# Mutating a minibinder against RNA pyrophosphohydrolase

The target is an RNA pyrophosphohydrolase from Actinomycetes, possibly one domain of it: MNYIAELRELVGTRPLILPGTSVLIADERGRLLLVFRGESQDWGLPGGFLDPGESYEDAGRREVREEIGLAVRDLELFGVYSGPEYFYRYPHGDEVHNVTAAFTATVENAEVTVDGTEITGYEFFALDRLPDDIIAPERPIVEDYVNRFGG

The starting design is a 72-residue minibinder: RRRFFKPPPAARAEIDFLHGQYMLLLRLVRENAGLFPSEADAKATIQRVSFEYFGMYREVRERALEEAEAAQ

The site has three parts. The binder's N-terminal loop runs along target L130 to D132. Its first helix faces the target loop carrying G38 and E39, with Q41 nearby. Its second helix crosses target F36, W43 and the stretch from D115 to F125, then reaches R129.

All structures here are predictions, and every effect on binding is computed from them rather than measured. Each mutant is compared with the parent sequence, the best design up to that point.

## 1. R2→N and Y22→G

Predicted binding is greatly reduced, and the mutant has no reliable placement on the target. Binder R2, in the N-terminal loop, only grazes target D128 in the parent, while Y22 in helix 1 rests against target G38. Glycine removes that ring and tends to destabilize helices, making it the likelier cause, although the mutations are not separated.

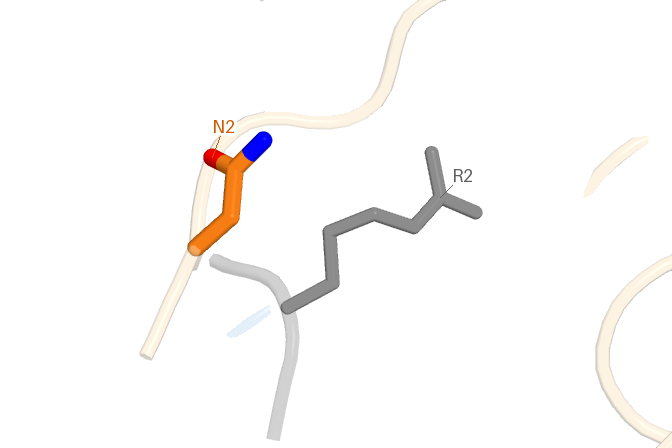
R2→N, with no target residue close enough to draw; in the close-ups, old side chains are gray, new ones orange and target residues blue. Throughout, dashed lines are the polar contacts of just the one model drawn; the text counts only contacts that most of the models share.

## 2. Y22→F and R61→F

This pair sharply reduces predicted binding and leaves the binding mode uncertain. Binder position 22 keeps its ring and loses only a hydroxyl. In helix 2, the parent's R61 forms a salt bridge with target E123 and lies against F125. Phenylalanine cannot supply that charge, which may account for the loss.

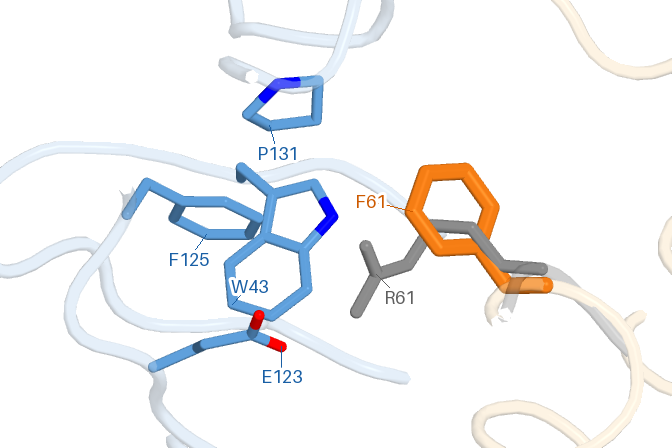
R61→F laid onto the parent's pose, with target W43, E123, F125 and P131.

## 3. R58→Y

With this single mutation, predicted binding is greatly reduced, and no dependable complex emerges. Binder R58, in helix 2, only brushes target E123, so lost contacts explain little. A rigid aromatic ring may fit poorly where a flexible polar chain can adjust.

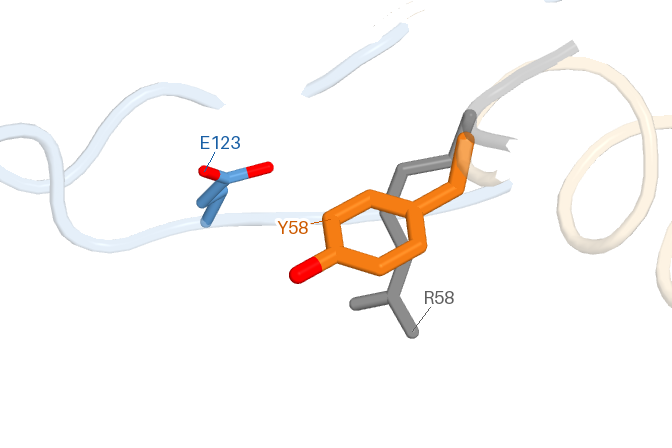
R58→Y laid onto the parent's pose, beside target E123.

## 4. Y22→S and E39→P

Predicted binding is heavily reduced, with no trustworthy pose. Serine is too short to replace the binder's Y22 ring against target G38. The binder's own E39, in helix 2, has no lasting target contact, but proline lacks a backbone NH and could disturb the helix. Either mutation may be responsible.

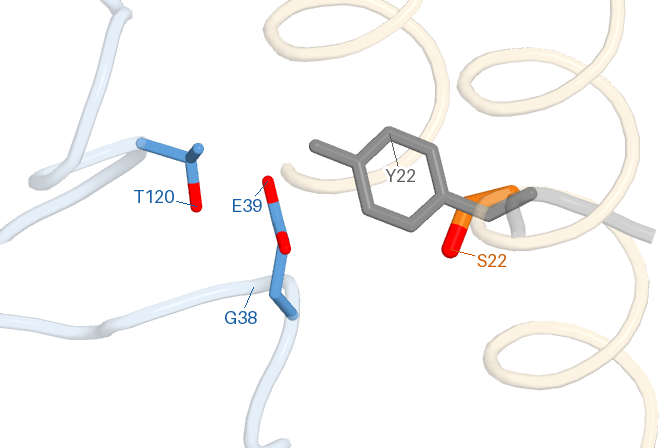
Y22→S laid onto the parent's pose, with target G38, E39 and T120.

## 5. D41→A and R58→Q

Predicted binding is improved. Both binder positions lie in helix 2, and position 41 stays clear of the target before and after. Where R58 merely approached target E123, Q58 hydrogen-bonds to it and leans on W43. Binder Y57 also gains a hydrogen bond to target D133.

Glutamine's shorter chain and amide tip seem to suit this spot, though helix-favoring alanine may contribute too. Both mutations enter the parent sequence.

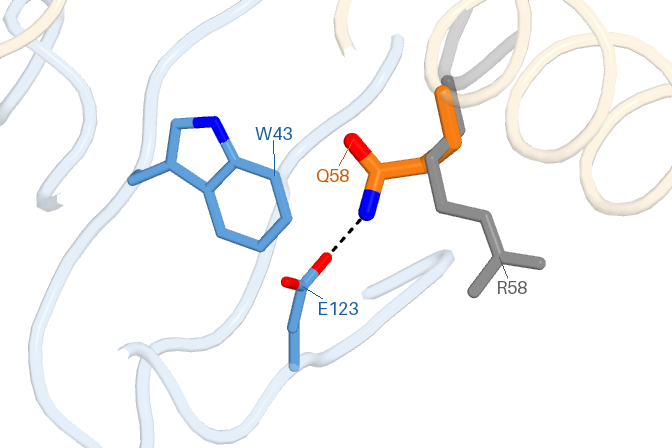
R58→Q with target W43 and E123.

## 6. R30→K and F54→P

The mutant shows greatly reduced predicted binding and cannot be positioned with confidence. In the parent, binder R30 in helix 1 forms a salt bridge with target E39, and F54 in helix 2 nestles among target F36, W43, T120, G121 and Y122. Proline removes that ring and probably kinks the helix, though lysine may add to the damage.

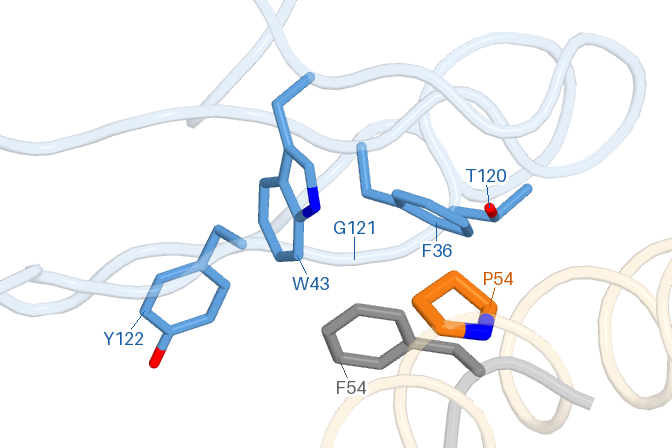
F54→P laid onto the parent's pose, with target F36, W43, T120, G121 and Y122.

## 7. K6→R and Y53→Q

Predicted binding is strongly reduced, and the pose becomes unreliable. Binder loop residue K6 lies against target D132, and arginine preserves its charge. Y53, in helix 2, covers target F36 and G38 while hydrogen-bonding to Q41. Glutamine can hydrogen-bond but offers no broad ring face, so it is the more plausible cause.

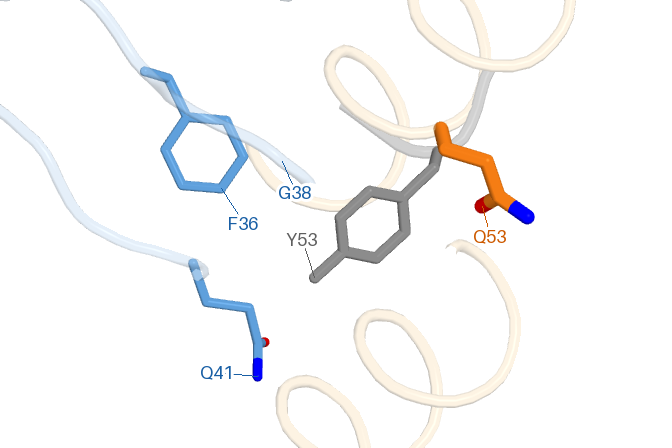
Y53→Q laid onto the parent's pose, with target F36, G38 and Q41.

## 8. F5→I and R30→K

Together these greatly reduce predicted binding. In the binder's loop, I5 keeps the backbone hydrogen bonds that F5 makes with target L130 and D132, and adds contact with R129. K30, however, loses the salt bridge to target E39, and binder H19 loses its hydrogen bond to the G38 backbone.

The losses cluster on helix 1, suggesting that lysine's charge cannot replace arginine's reach and geometry. An effect of I5 is not excluded.

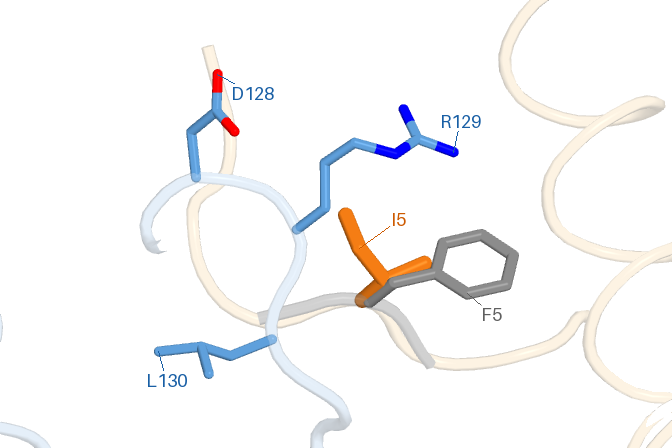
F5→I with target D128, R129 and L130.

## 9. R61→V

Valine here greatly reduces predicted binding, leaving no credible pose. It is too short to follow binder R61 along target F125 and has no charge to pair with E123. Since phenylalanine also fares badly in mutant 2, hydrophobic surface alone seems unable to replace this arginine.

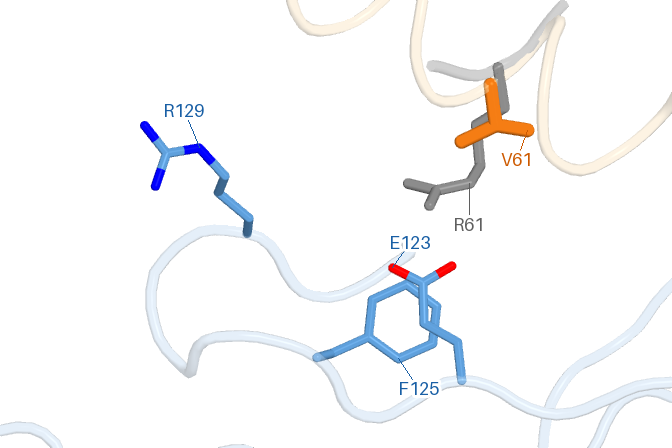
R61→V laid onto the parent's pose, with target E123, F125 and R129.

## 10. S50→N

This mutation improves predicted binding. Binder S50, in helix 2, sits against target T120. Asparagine keeps that contact and adds hydrogen bonds to the backbone of target G116 and T117. Loops often expose backbone groups, and the longer amide side chain apparently reaches partners that serine cannot. N50 joins the parent sequence.

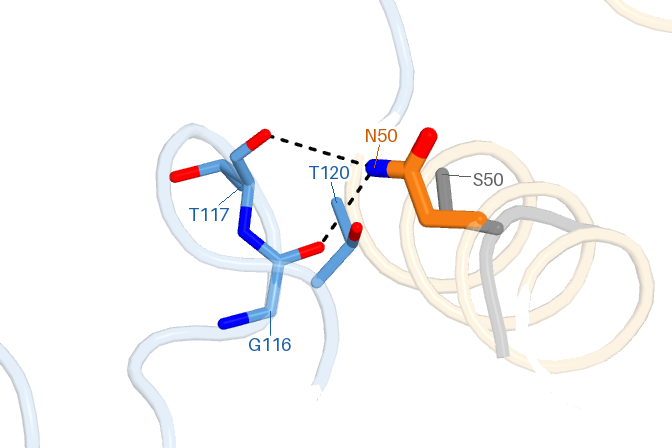
S50→N with target G116, T117 and T120.

## 11. R12→L and F54→Y

Predicted binding is severely reduced, with no well-defined complex. Binder R12, in helix 1, has no persistent target contact, whereas F54 is surrounded by target F36, W43 and T120 to Y122. Tyrosine's hydroxyl may lack room or a partner there, although a contribution from leucine remains possible.

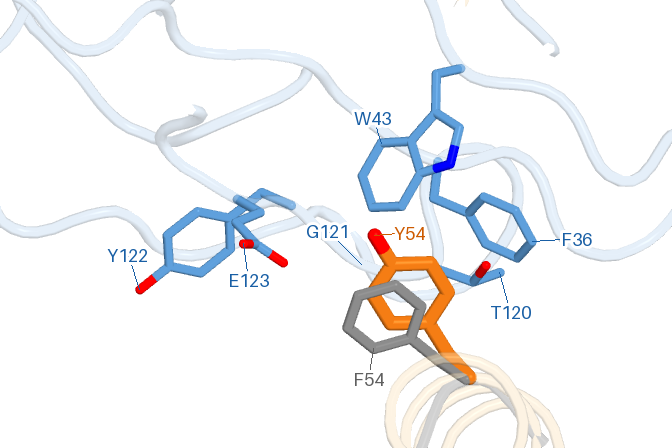
F54→Y laid onto the parent's pose, with target F36, W43 and T120 to E123.

## 12. Y22→R

Arginine greatly reduces predicted binding, and the binder's placement becomes doubtful. In the current parent, binder Y22 touches target G38 and E39. A positive charge might seem attractive beside that glutamate, but a flat ring probably covers the glycine better. Even phenylalanine appears in a poor mutant, though only arginine is tested alone.

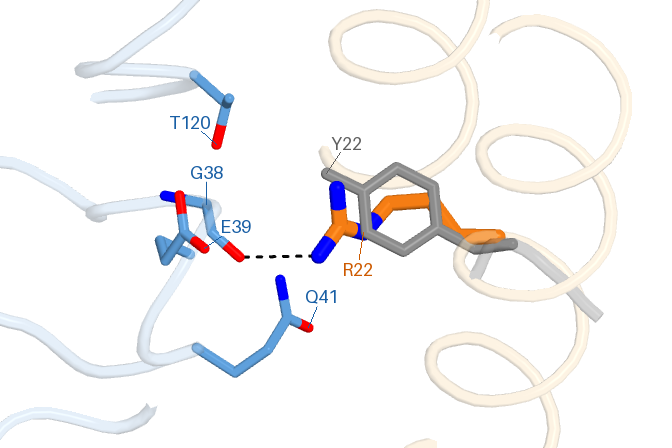
Y22→R with target G38, E39, Q41 and T120.

## 13. R12→Q and I15→M

For this pair in helix 1, predicted binding is improved. Binder Q12 comes into light contact with target Q41, and M15 only skims it, as I15 did. Elsewhere, binder D16 gains a hydrogen bond to Q41 and Y57 settles against it. Binder Y22 loses contact with target E39, and F51 with V114 and G116.

The gain may reflect a small shift toward Q41, but neither mutation can be credited alone. Both are carried into the parent sequence.

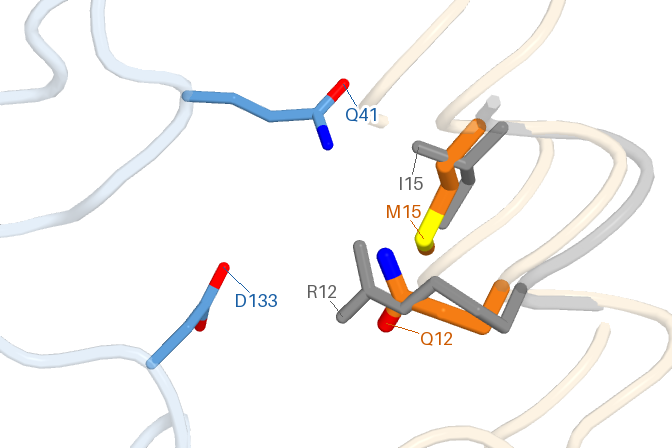
I15→M and R12→Q with target Q41 and D133.

## 14. P7→V and M15→I

Predicted binding is reduced. Binder loop position 7 has no stable target contact with either residue. I15 presses more closely on target Q41 than M15 does, while binder Y57 leaves Q41 and hydrogen-bonds to W43. These exchanges do not clearly explain the loss; removing proline may loosen the loop.

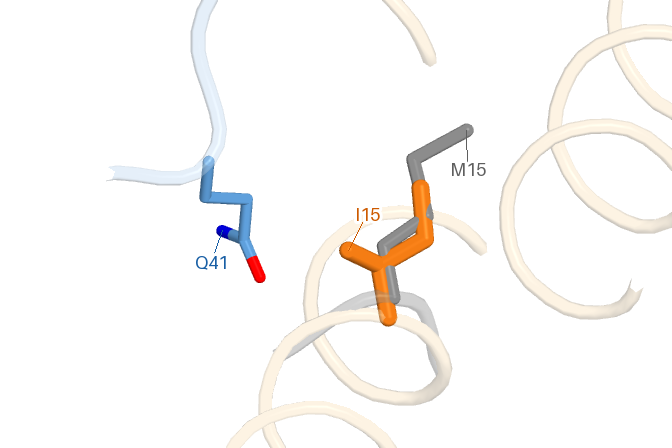
M15→I beside target Q41.

## 15. R2→K and L65→Q

Predicted binding is essentially unchanged, so the parent stays. Binder position 2 still grazes target D128, and position 65, late in helix 2, still just reaches target R129. Such marginal contacts appear to tolerate these substitutions.

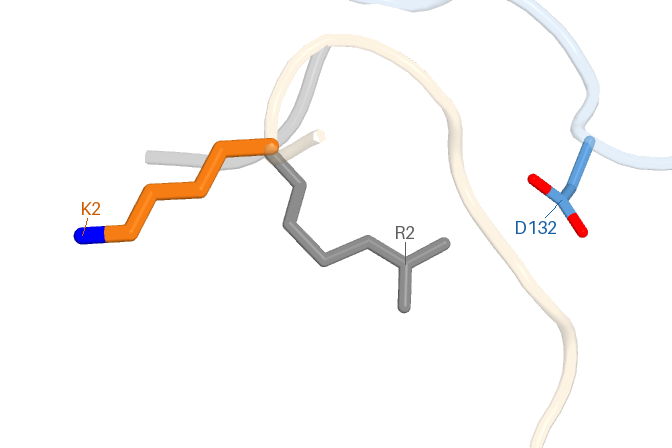
R2→K with target D132.

## 16. R30→F and I46→L

Here predicted binding is greatly reduced. Binder F30 loses the salt bridge to target E39, and neighboring L26 loses contact with that glutamate too. Binder R3 separates from target D128, and D16 loses its hydrogen bond to Q41. In helix 2, L46 sits more firmly against target T117 than I46 does.

As in mutant 8, the missing salt bridge is the leading suspect, though R30 is never mutated alone.

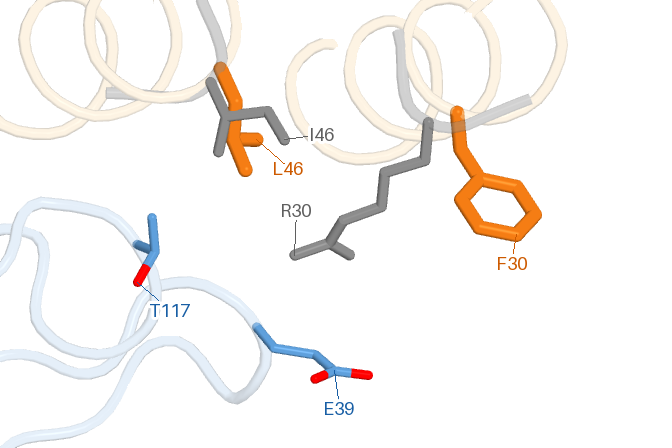
I46→L and R30→F with target E39 and T117.

## 17. M15→I and Q21→K

These leave predicted binding about unchanged, and neither is kept. In helix 1, binder I15 only brushes target Q41, and position 21 remains out of contact. Binder Y57 gains a hydrogen bond to target W43, while the D16 and Y57 contacts with Q41 disappear, as does R3's with D128.

Those contacts therefore seem dispensable. Since I15 is tolerated here, P7→V becomes the likelier cause of the loss in mutant 14.

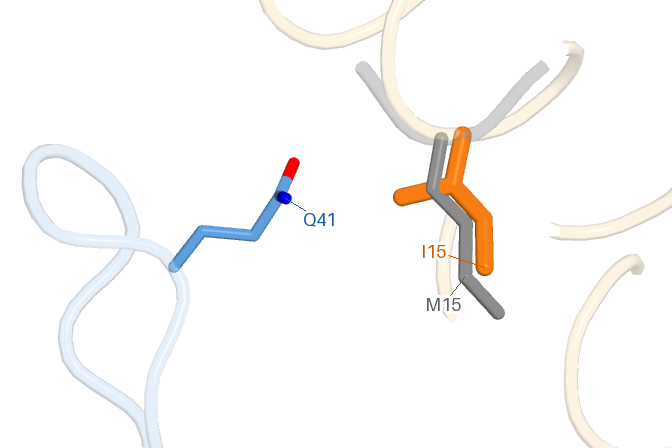
M15→I shown with target Q41.

## 18. R48→E

Predicted binding is effectively unchanged, and the parent is retained. Neither arginine nor glutamate at this binder position in helix 2 holds a target contact, which probably explains why reversing the charge matters so little.

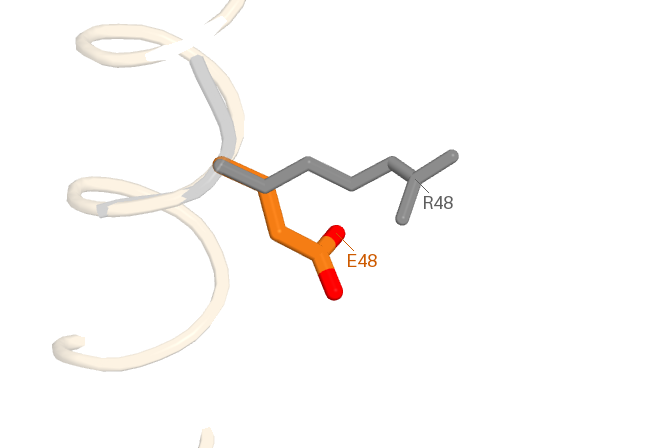
R48→E, with no target residue near enough to draw.

## The resulting design

Mutant 13 is the best overall. It carries R12→Q, I15→M, D41→A, S50→N and R58→Q, its interface is confidently modelled, and its predicted binding is greatly improved over the start.

Its sequence is: RRRFFKPPPAAQAEMDFLHGQYMLLLRLVRENAGLFPSEAAAKATIQRVNFEYFGMYQEVRERALEEAEAAQ

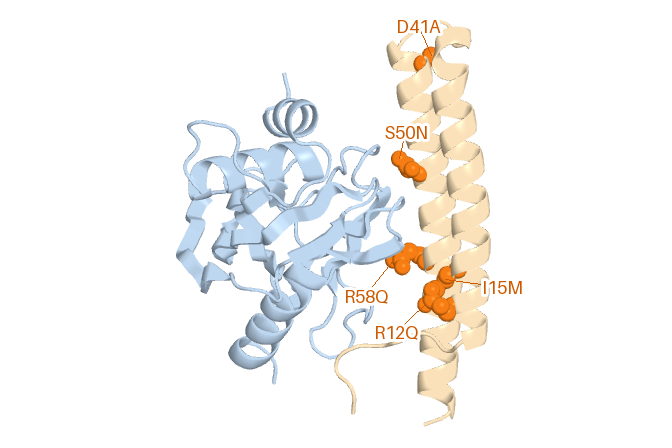
The whole final complex, with the target pale blue, the binder pale orange and side chains that differ from the start as orange spheres.

## What this target wants from a binder

The predictions favor aromatic rings at the center: binder F54 among target F36, W43 and T120 to Y122, Y53 over F36 and G38, and Y22 against G38. They also favor arginines at binder positions 30 and 61, paired with target E39 and E123. The evidence is most direct for Y22 and R61, which are mutated alone.

Around that center, the predictions favor amides: N50 for the backbone of target G116 and T117 and, less certainly, Q58 for W43 and E123. The binder's loop adds backbone hydrogen bonds to target L130 and D132, while F4 sits in a patch including I134 and V142. Binder F4, H19 and Y57 stay at the interface throughout the successive parents, but are never mutated.

The changes to avoid, by these predictions, are replacing the central rings or the paired arginines, even with close relatives, putting tyrosine at position 58, and introducing glycine or proline into the helices. Peripheral binder positions 2, 21, 48 and 65 accept some polar substitutions, with no predicted gain in binding.